# Designing a minibinder for a ChrR cupin-like protein

The starting design is a 64-residue minibinder that lays its four strands against a ChrR cupin-like domain-containing protein from Gammaproteobacteria. All structures and binding effects here are computer predictions, not measurements.

Target sequence: MTTHTFDDHNIRWQKLGDFEHFTYYLFDVNIPLKTVDFIVKFDPNQSIFLHRHRALTHTFVLQGEHRLYEPDGGLKEVRPVGSYTASPAGEPHREGGGAEGAVVVYSIRGEAGVLFEVLDDDFNIVGTLGLEDFAQLLAQQNSL

Starting binder: MKIETRLLVLAQEEDGEEYYLVFVIATDEDGKESVFAGFYEVDSLEEVEELAKEYNVDRIIIVN

Here is the predicted structure of the unmutated complex.
């Protein structure tokens, strides 16, 4: 039997500060083209911080089940393995993994310096991630 | 109009065998929806190179 499955042990997973329920790894940050390619591993049955995308985001579900939630925790969308989605900048949401978690490949393209806004429960912006932030994170990742 | 096509390659190992998961990613000039051209599993870097030629890619990004 030669069927292969994705093995996430080959990825050197990174933590973003003290944020819980996901790890990530950056593949590429291209400043002239304003693109970022990365992968996220979501914990099983958990959701991450409330956030809003400020740029067109492409996702491919490589493993598990990718779940999107309304800000209040209501299930909004379920994306099974093999799903490809192109999502414009949009409304606040939470993300997470299903019963086996999720591994999701992202590609984001944006002209603005901000790609993500981190929100509190009152929808105040408490943090941002832009192209320069991703470039700094990639440099840190490569120094390890 | 597409301004860059690239391969994103995840190198994998199972039971001592190498294989590669390959994403074909296109970025277009207008920032509109990219064409996701493919996802492949191949058994060798030679096959990765063949995919790169087929899609006329500008860059190959390999992750180990």
């Amino acid at each position: 039997m030669t069927t292969h499955t994705f093995d996430d042990h080959n990825i050197r997973w990174q933590k973003l500060g003290d944020f819980e329920h996901f790890t990530y790894y950056l593949f590429d940050v291209n400043i002239p083209l304003k693109t970022v390619d990365f992968i996220v591993k979501f914990d099983p049955n958990q959701s991450i911080f409330l956030h809003r995308h400020r740029a067109l985001t492409h996702t491919f579900v490589l493993q598990g089940e990718h779940r999107l939630y309304e800000p209040d925790g209501g299930l909004k969308e379920v994306r099974p393995v093999g799903s490809y989605t192109a999502s414009p900048a949009g409304e606040p949401h939470r993300e997470g993994g299903g019963a086996e978690g999720a591994v999701v490949v992202y590609s984001i393209r944006g002209e603005a310096g901000v790609l993500f806004e981190v929100l509190d429960d009152d929808f105040n912006i408490v943090g941002t991630l832009g192209l320069e932030d991703f470039a700094q994170l990639l440099a840190q990742q490569n120094s390890l | 109009m597409k301004i860059e096509t690239r391969l994103l390659v995840l190198a994998q190992e199972e039971d001592g065998e190498e294989y590669y998961l390959v994403f074909v990613i296109a970025t277009d000039e207008d920032g509109k929806e990219s064409v996701f051209a493919g996802f492949y599993e191949v058994d060798s870097l030679e096959e990765v190179e063949e995919l790169a030629k087929e899609y006329n890619v500008d860059r190959i990004i390999i992750v180990n």

The binder's first strand runs past target L33, D37, F27 and F6. Its second and third strands cover a hydrophobic patch around target F60 and L62, with the loop between them near target R109, while the fourth meets target Y25, F27 and D28. Each round mutates the binder and is compared with the running best, initially this design.

## The loops and the fourth strand

Round 1 makes K32→G in the loop after the second strand, where the lysine only grazes target L56. The design ranks about the same, so the mutation is not kept. The glycine brushes target R109, and binder R6 loses its hydrogen bond to target S107. The lysine side chain seems to contribute little.

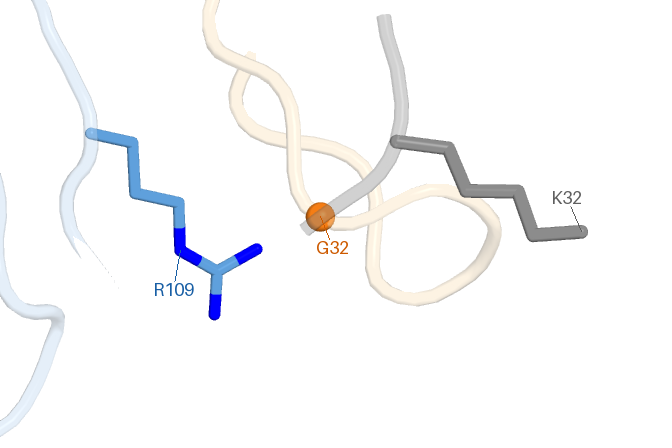
K32→G near target R109, with the old binder overlaid on the new pose; close-ups show the old side chain in gray, the new in orange and target residues in blue. These views use one predicted model apiece and draw its polar contacts as dashes; the text goes by what most predictions agree on, which may be fewer bonds.

Round 2 combines V57→A + R59→K. The valine, in a loop, has no lasting target contact, and the arginine, on the fourth strand, forms a salt bridge with target D28. This pair ranks higher and becomes the running best. A57 stays off the target, while K59 keeps the bridge and also rests against D28. Elsewhere, binder E4 gains a hydrogen bond to target N30, binder L21 reaches target L62, and binder E33 reaches target L56. The binder may sit more snugly, but neither mutation can be credited alone.

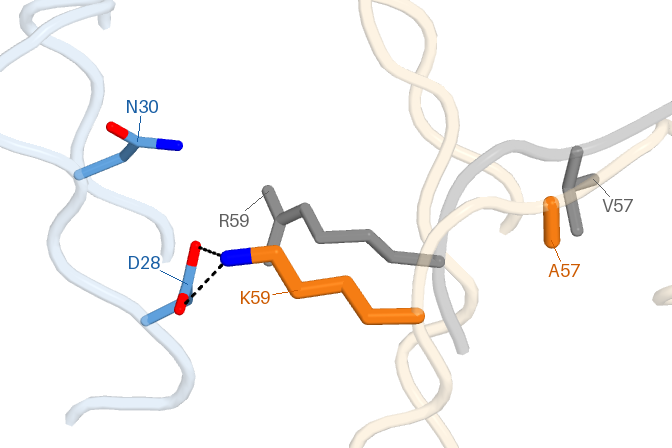
V57→A + R59→K, with target D28 and N30.

## The middle of the sheet and its edges

In round 3, Y19→M + F23→I alters the second strand, where the tyrosine skims target H4 and the phenylalanine lies against target F60, L62 and V105. The ranking holds level, and both are dropped. M19 leans on H4, while I23 retains only L62. New contacts between the first strand and target D7 and D37 may offset the thinner coverage.

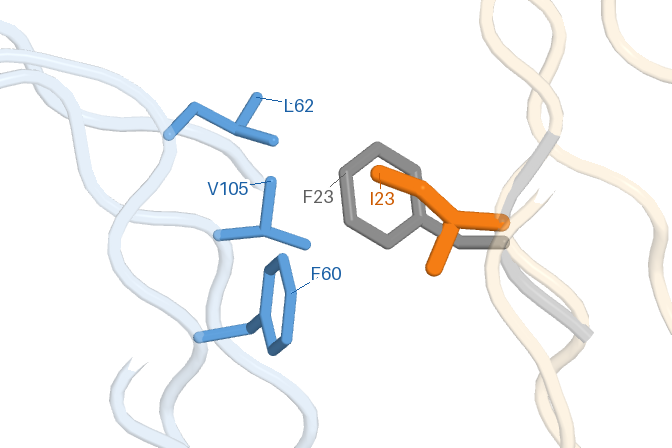
F23→I beside target F60, L62 and V105.

Round 4 tries Q12→N on the first strand. The glutamine touches target F6 and hydrogen-bonds to the backbone of target D7. With no real change in rank, the running best stands. Asparagine trades contact with F6 for contact with D7 and keeps the hydrogen bond, so either amide appears adequate.

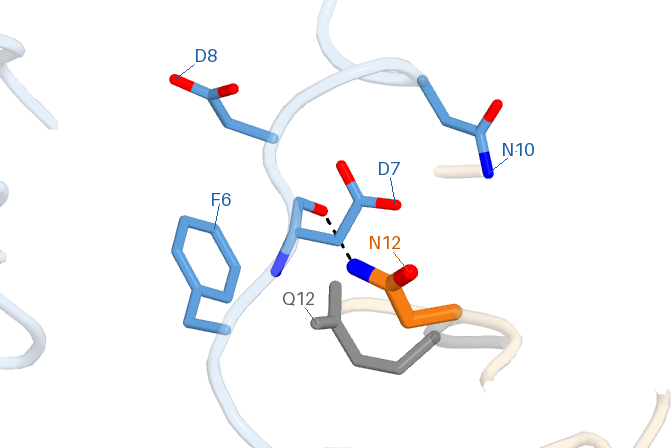
Q12→N among target F6, D7, D8 and N10.

Round 5 returns to K32→G, now in a design whose lysine lightly touches target R109 and E111. This time it ranks higher and is carried forward. The backbones of G32 and binder E29 hydrogen-bond to R109, and binder T27 and E29 meet target L33. Glycine's flexibility may let the loop settle against R109, although the contacts do not explain why this pays off only with the round 2 mutations present.

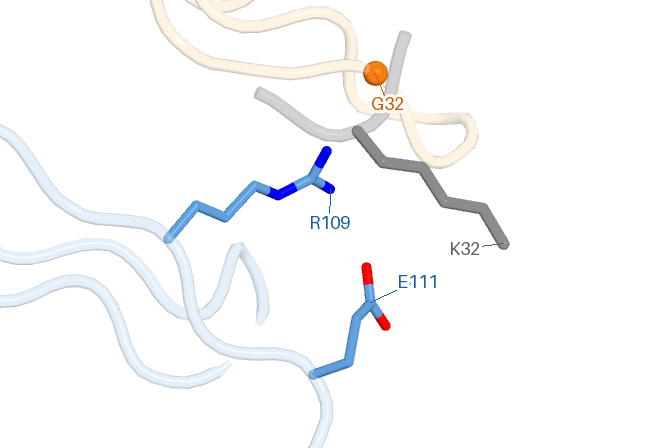
K32→G beside target R109 and E111.

Round 6 introduces F39→Y on the third strand, where the ring rests on target F60 and L62. The variant ranks lower and is discarded. Tyrosine touches the same residues, so the contacts offer no clear cause; its hydroxyl may be costly to place in nonpolar surroundings.

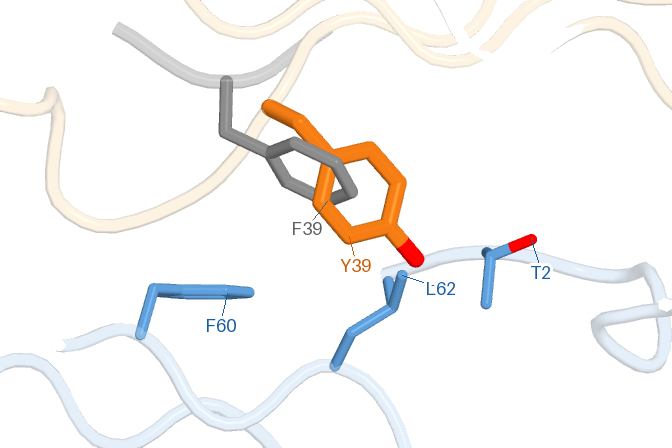
F39→Y with target T2, F60 and L62.

E4→Y, in round 7, replaces a first-strand glutamate that lies against target L33. It ranks higher, giving a new running best. The tyrosine contacts both L33 and target N30 and hydrogen-bonds to target D28, though a few contacts elsewhere are lost. A ring with a polar tip probably suits this mixed surface, and it also removes a negative charge near D28.

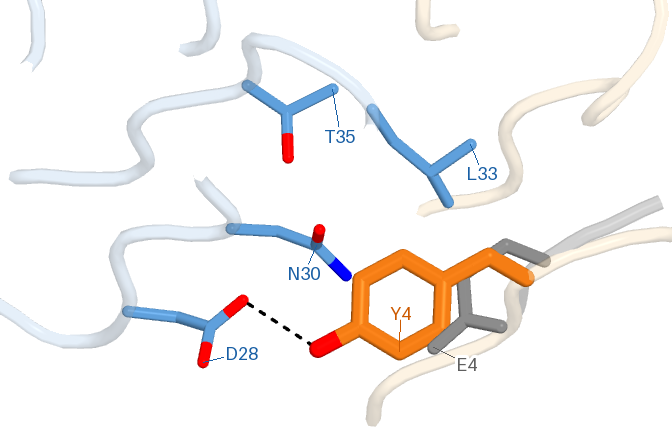
E4→Y among target D28, N30, L33 and T35.

## The hydrophobic patch and nearby strands

Round 8 makes F23→K, replacing the ring that covers target F60, L62 and V105. The design ranks far lower and is set aside. The prediction cannot place the binder reliably, so no new contacts can be read. Burying a charge against this greasy patch is the likely problem.

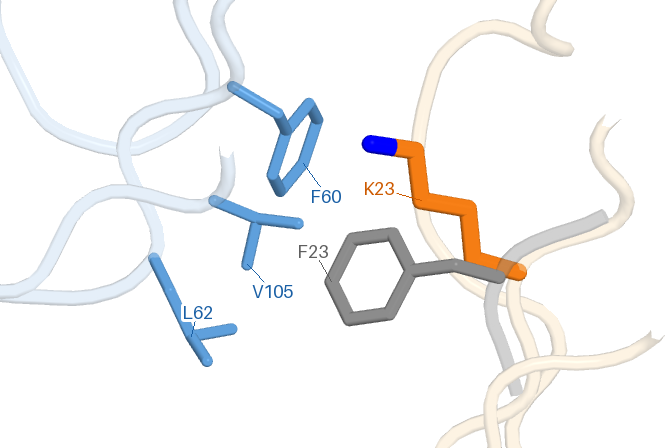
F23→K overlaid on the earlier design's pose, with target F60, L62 and V105.

Round 9 tests L21→I at a second-strand position touching target F6 and L62. Its rank is essentially unchanged, and leucine stays. Isoleucine reaches the same partners, suggesting that the exact branching matters little here.

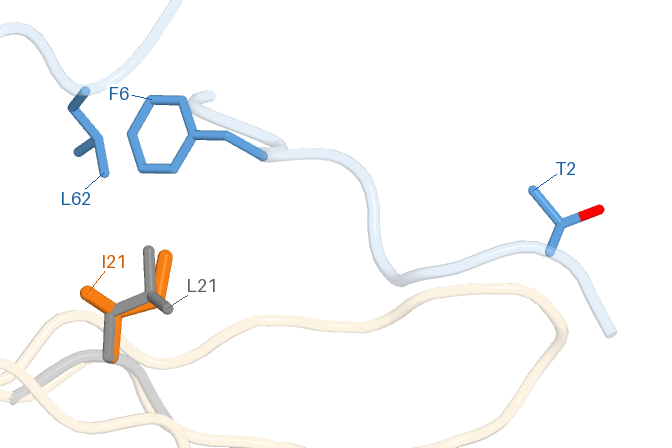
L21→I near target T2, F6 and L62.

Round 10 pairs E14→D + F36→E. The first-strand glutamate lies against target H4 and hydrogen-bonds to it and to the backbone of target T5. The third-strand phenylalanine nestles among target H58, F60, Y84, V105 and S107, with a backbone hydrogen bond to Y84. Together the mutations rank lower and are not kept. D14 holds H4 but loses T5, and E36 has no stable contact. Losing the ring is plausibly the larger cost, though this round cannot separate the two.

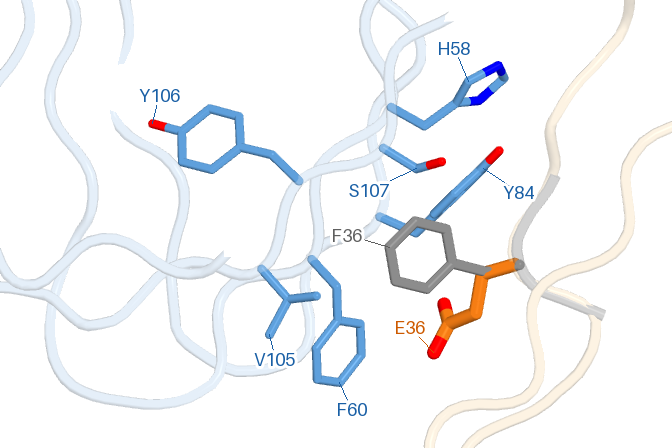
F36→E with target H58, F60, Y84, V105, Y106 and S107.

Round 11 brings L10→I to the first strand, where leucine meets target F6, I11 and F27. The result ranks alongside the running best, which is retained. Isoleucine gives up I11, while the backbones of binder A11 and V63 gain hydrogen bonds to target N10, perhaps an even exchange.

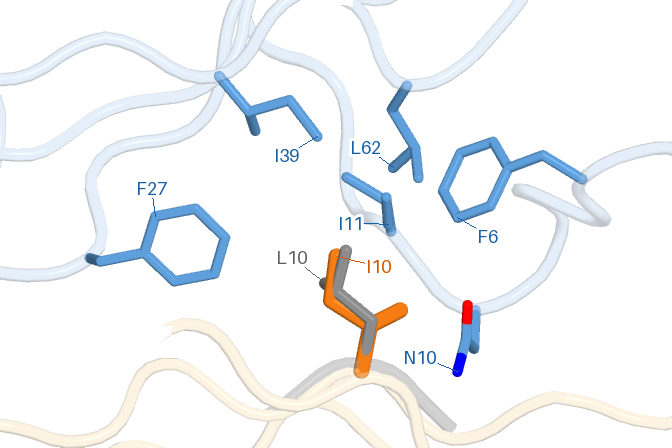
L10→I among target F6, N10, I11, F27, I39 and L62.

In round 12, L8→N + F36→L changes a first-strand leucine touching target F27 and D37, along with the ring beside target F60 and Y84. The pair ranks far lower and is dropped. No dependable binding pose emerges, possibly because hydrophobic contact is weakened on two strands at once.

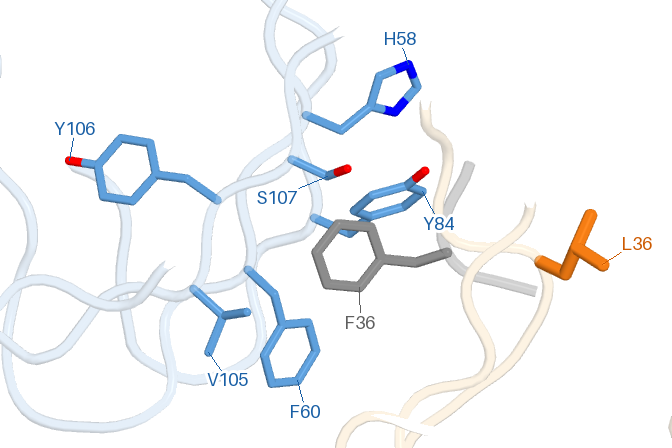
F36→L overlaid on the earlier design's pose, with target H58, F60, Y84 and V105 to S107.

Round 13 combines Y19→H + F23→K, replacing the tyrosine against target H4 and the ring over target F60, L62 and V105. This design ranks lower, leaving the running best in place. H19 loses touch with the target, and K23 reaches only F60. That fits a preference for a nonpolar residue at position 23, but the contacts do not explain why the drop is smaller than with lysine alone.

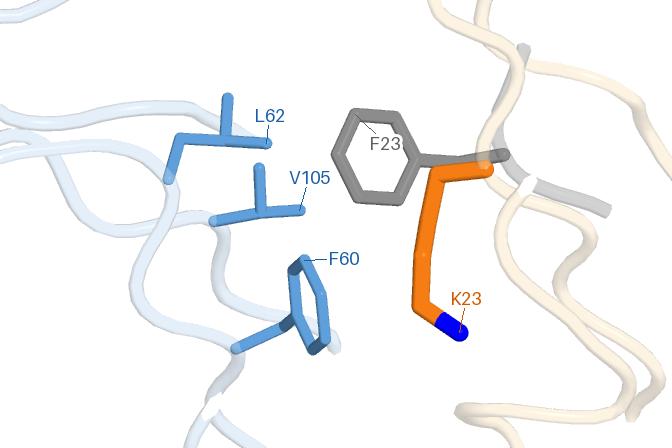
F23→K beside target F60, L62 and V105.

Round 14 isolates F36→L, removing the ring from among target H58, F60, Y84, V105 and S107. It ranks lower and is not adopted. Leucine makes no persistent contact, so hydrophobicity alone seems insufficient without the broad aromatic surface. The steeper fall in round 12 suggests that L8→N adds a cost of its own.

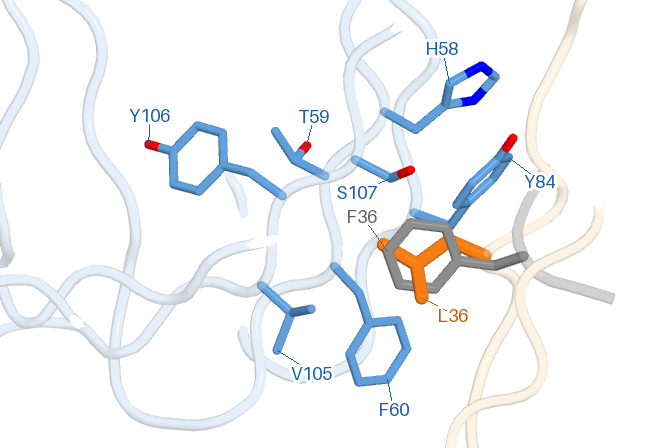
F36→L with target H58, T59, F60, Y84 and V105 to S107.

## Polar contacts around the patch

Round 15 makes R6→K on the first strand, where arginine forms a salt bridge with target D37. The lysine version ranks lower, so arginine remains. K6 bridges to both D37 and target D28, but binder Y4 loses its hydrogen bond to D28 and its contact with target N30. The lysine may compete with the tyrosine for D28.

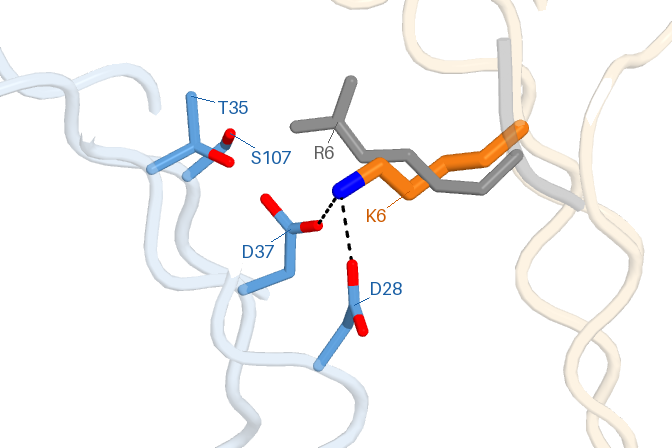
R6→K among target D28, T35, D37 and S107.

Round 16 tries S34→D in the loop before the third strand, where the serine's backbone hydrogen-bonds to target H58. The variant ranks lower and is left behind. Aspartate has no steady partner, and binder F36 loses its backbone hydrogen bond to target Y84. Since both lost bonds involve the backbone, the mutation probably shifts the loop.

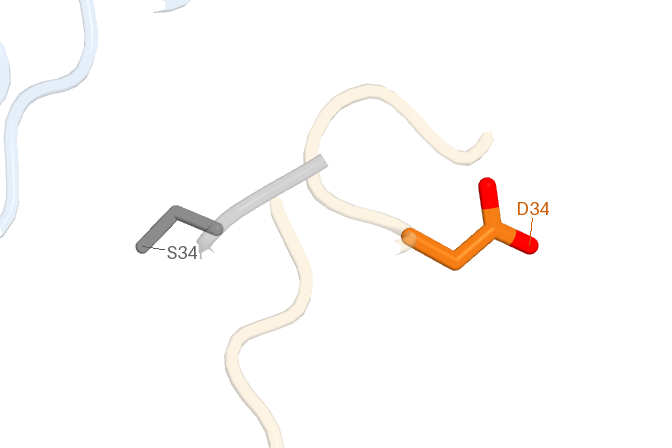
S34→D with the old binder overlaid on the new pose and no target residue close enough to draw.

## What the target wants from a binder

The best design overall comes from round 7 and carries E4→Y + K32→G + V57→A + R59→K. It ranks far higher than the start, and its interface is predicted with confidence.

Final binder: MKIYTRLLVLAQEEDGEEYYLVFVIATDEDGGESVFAGFYEVDSLEEVEELAKEYNADKIIIVN

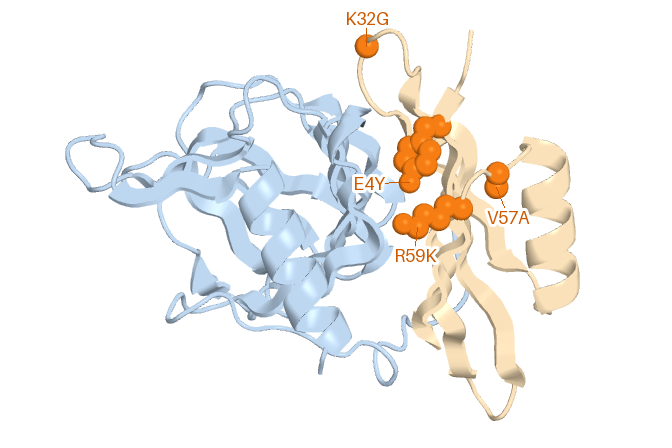
The final complex, with the target in pale blue, the binder in pale orange and side chains that differ from the start as orange spheres.

The predictions favor a nonpolar center over target F60, L62 and V105, with phenylalanine at binder positions 23, 36 and 39. Position 36 appears to need its ring, whereas position 23 tolerates isoleucine, at least alongside Y19→M. Aliphatic residues at binder positions 8, 10 and 21 extend the coverage to target F6 and F27, with leucine or isoleucine serving at the latter two positions.

Around this center, they favor binder Y4 and K59 (tested only with A57) at target D28, binder R6 at target D37, and a loop with G32 and S34 whose backbone bonds to target R109 and H58. They disfavor charge in the hydrophobic patch, a hydroxyl on binder F39, aspartate at binder position 34, and an extra salt bridge that comes at the expense of a neighbor's contacts.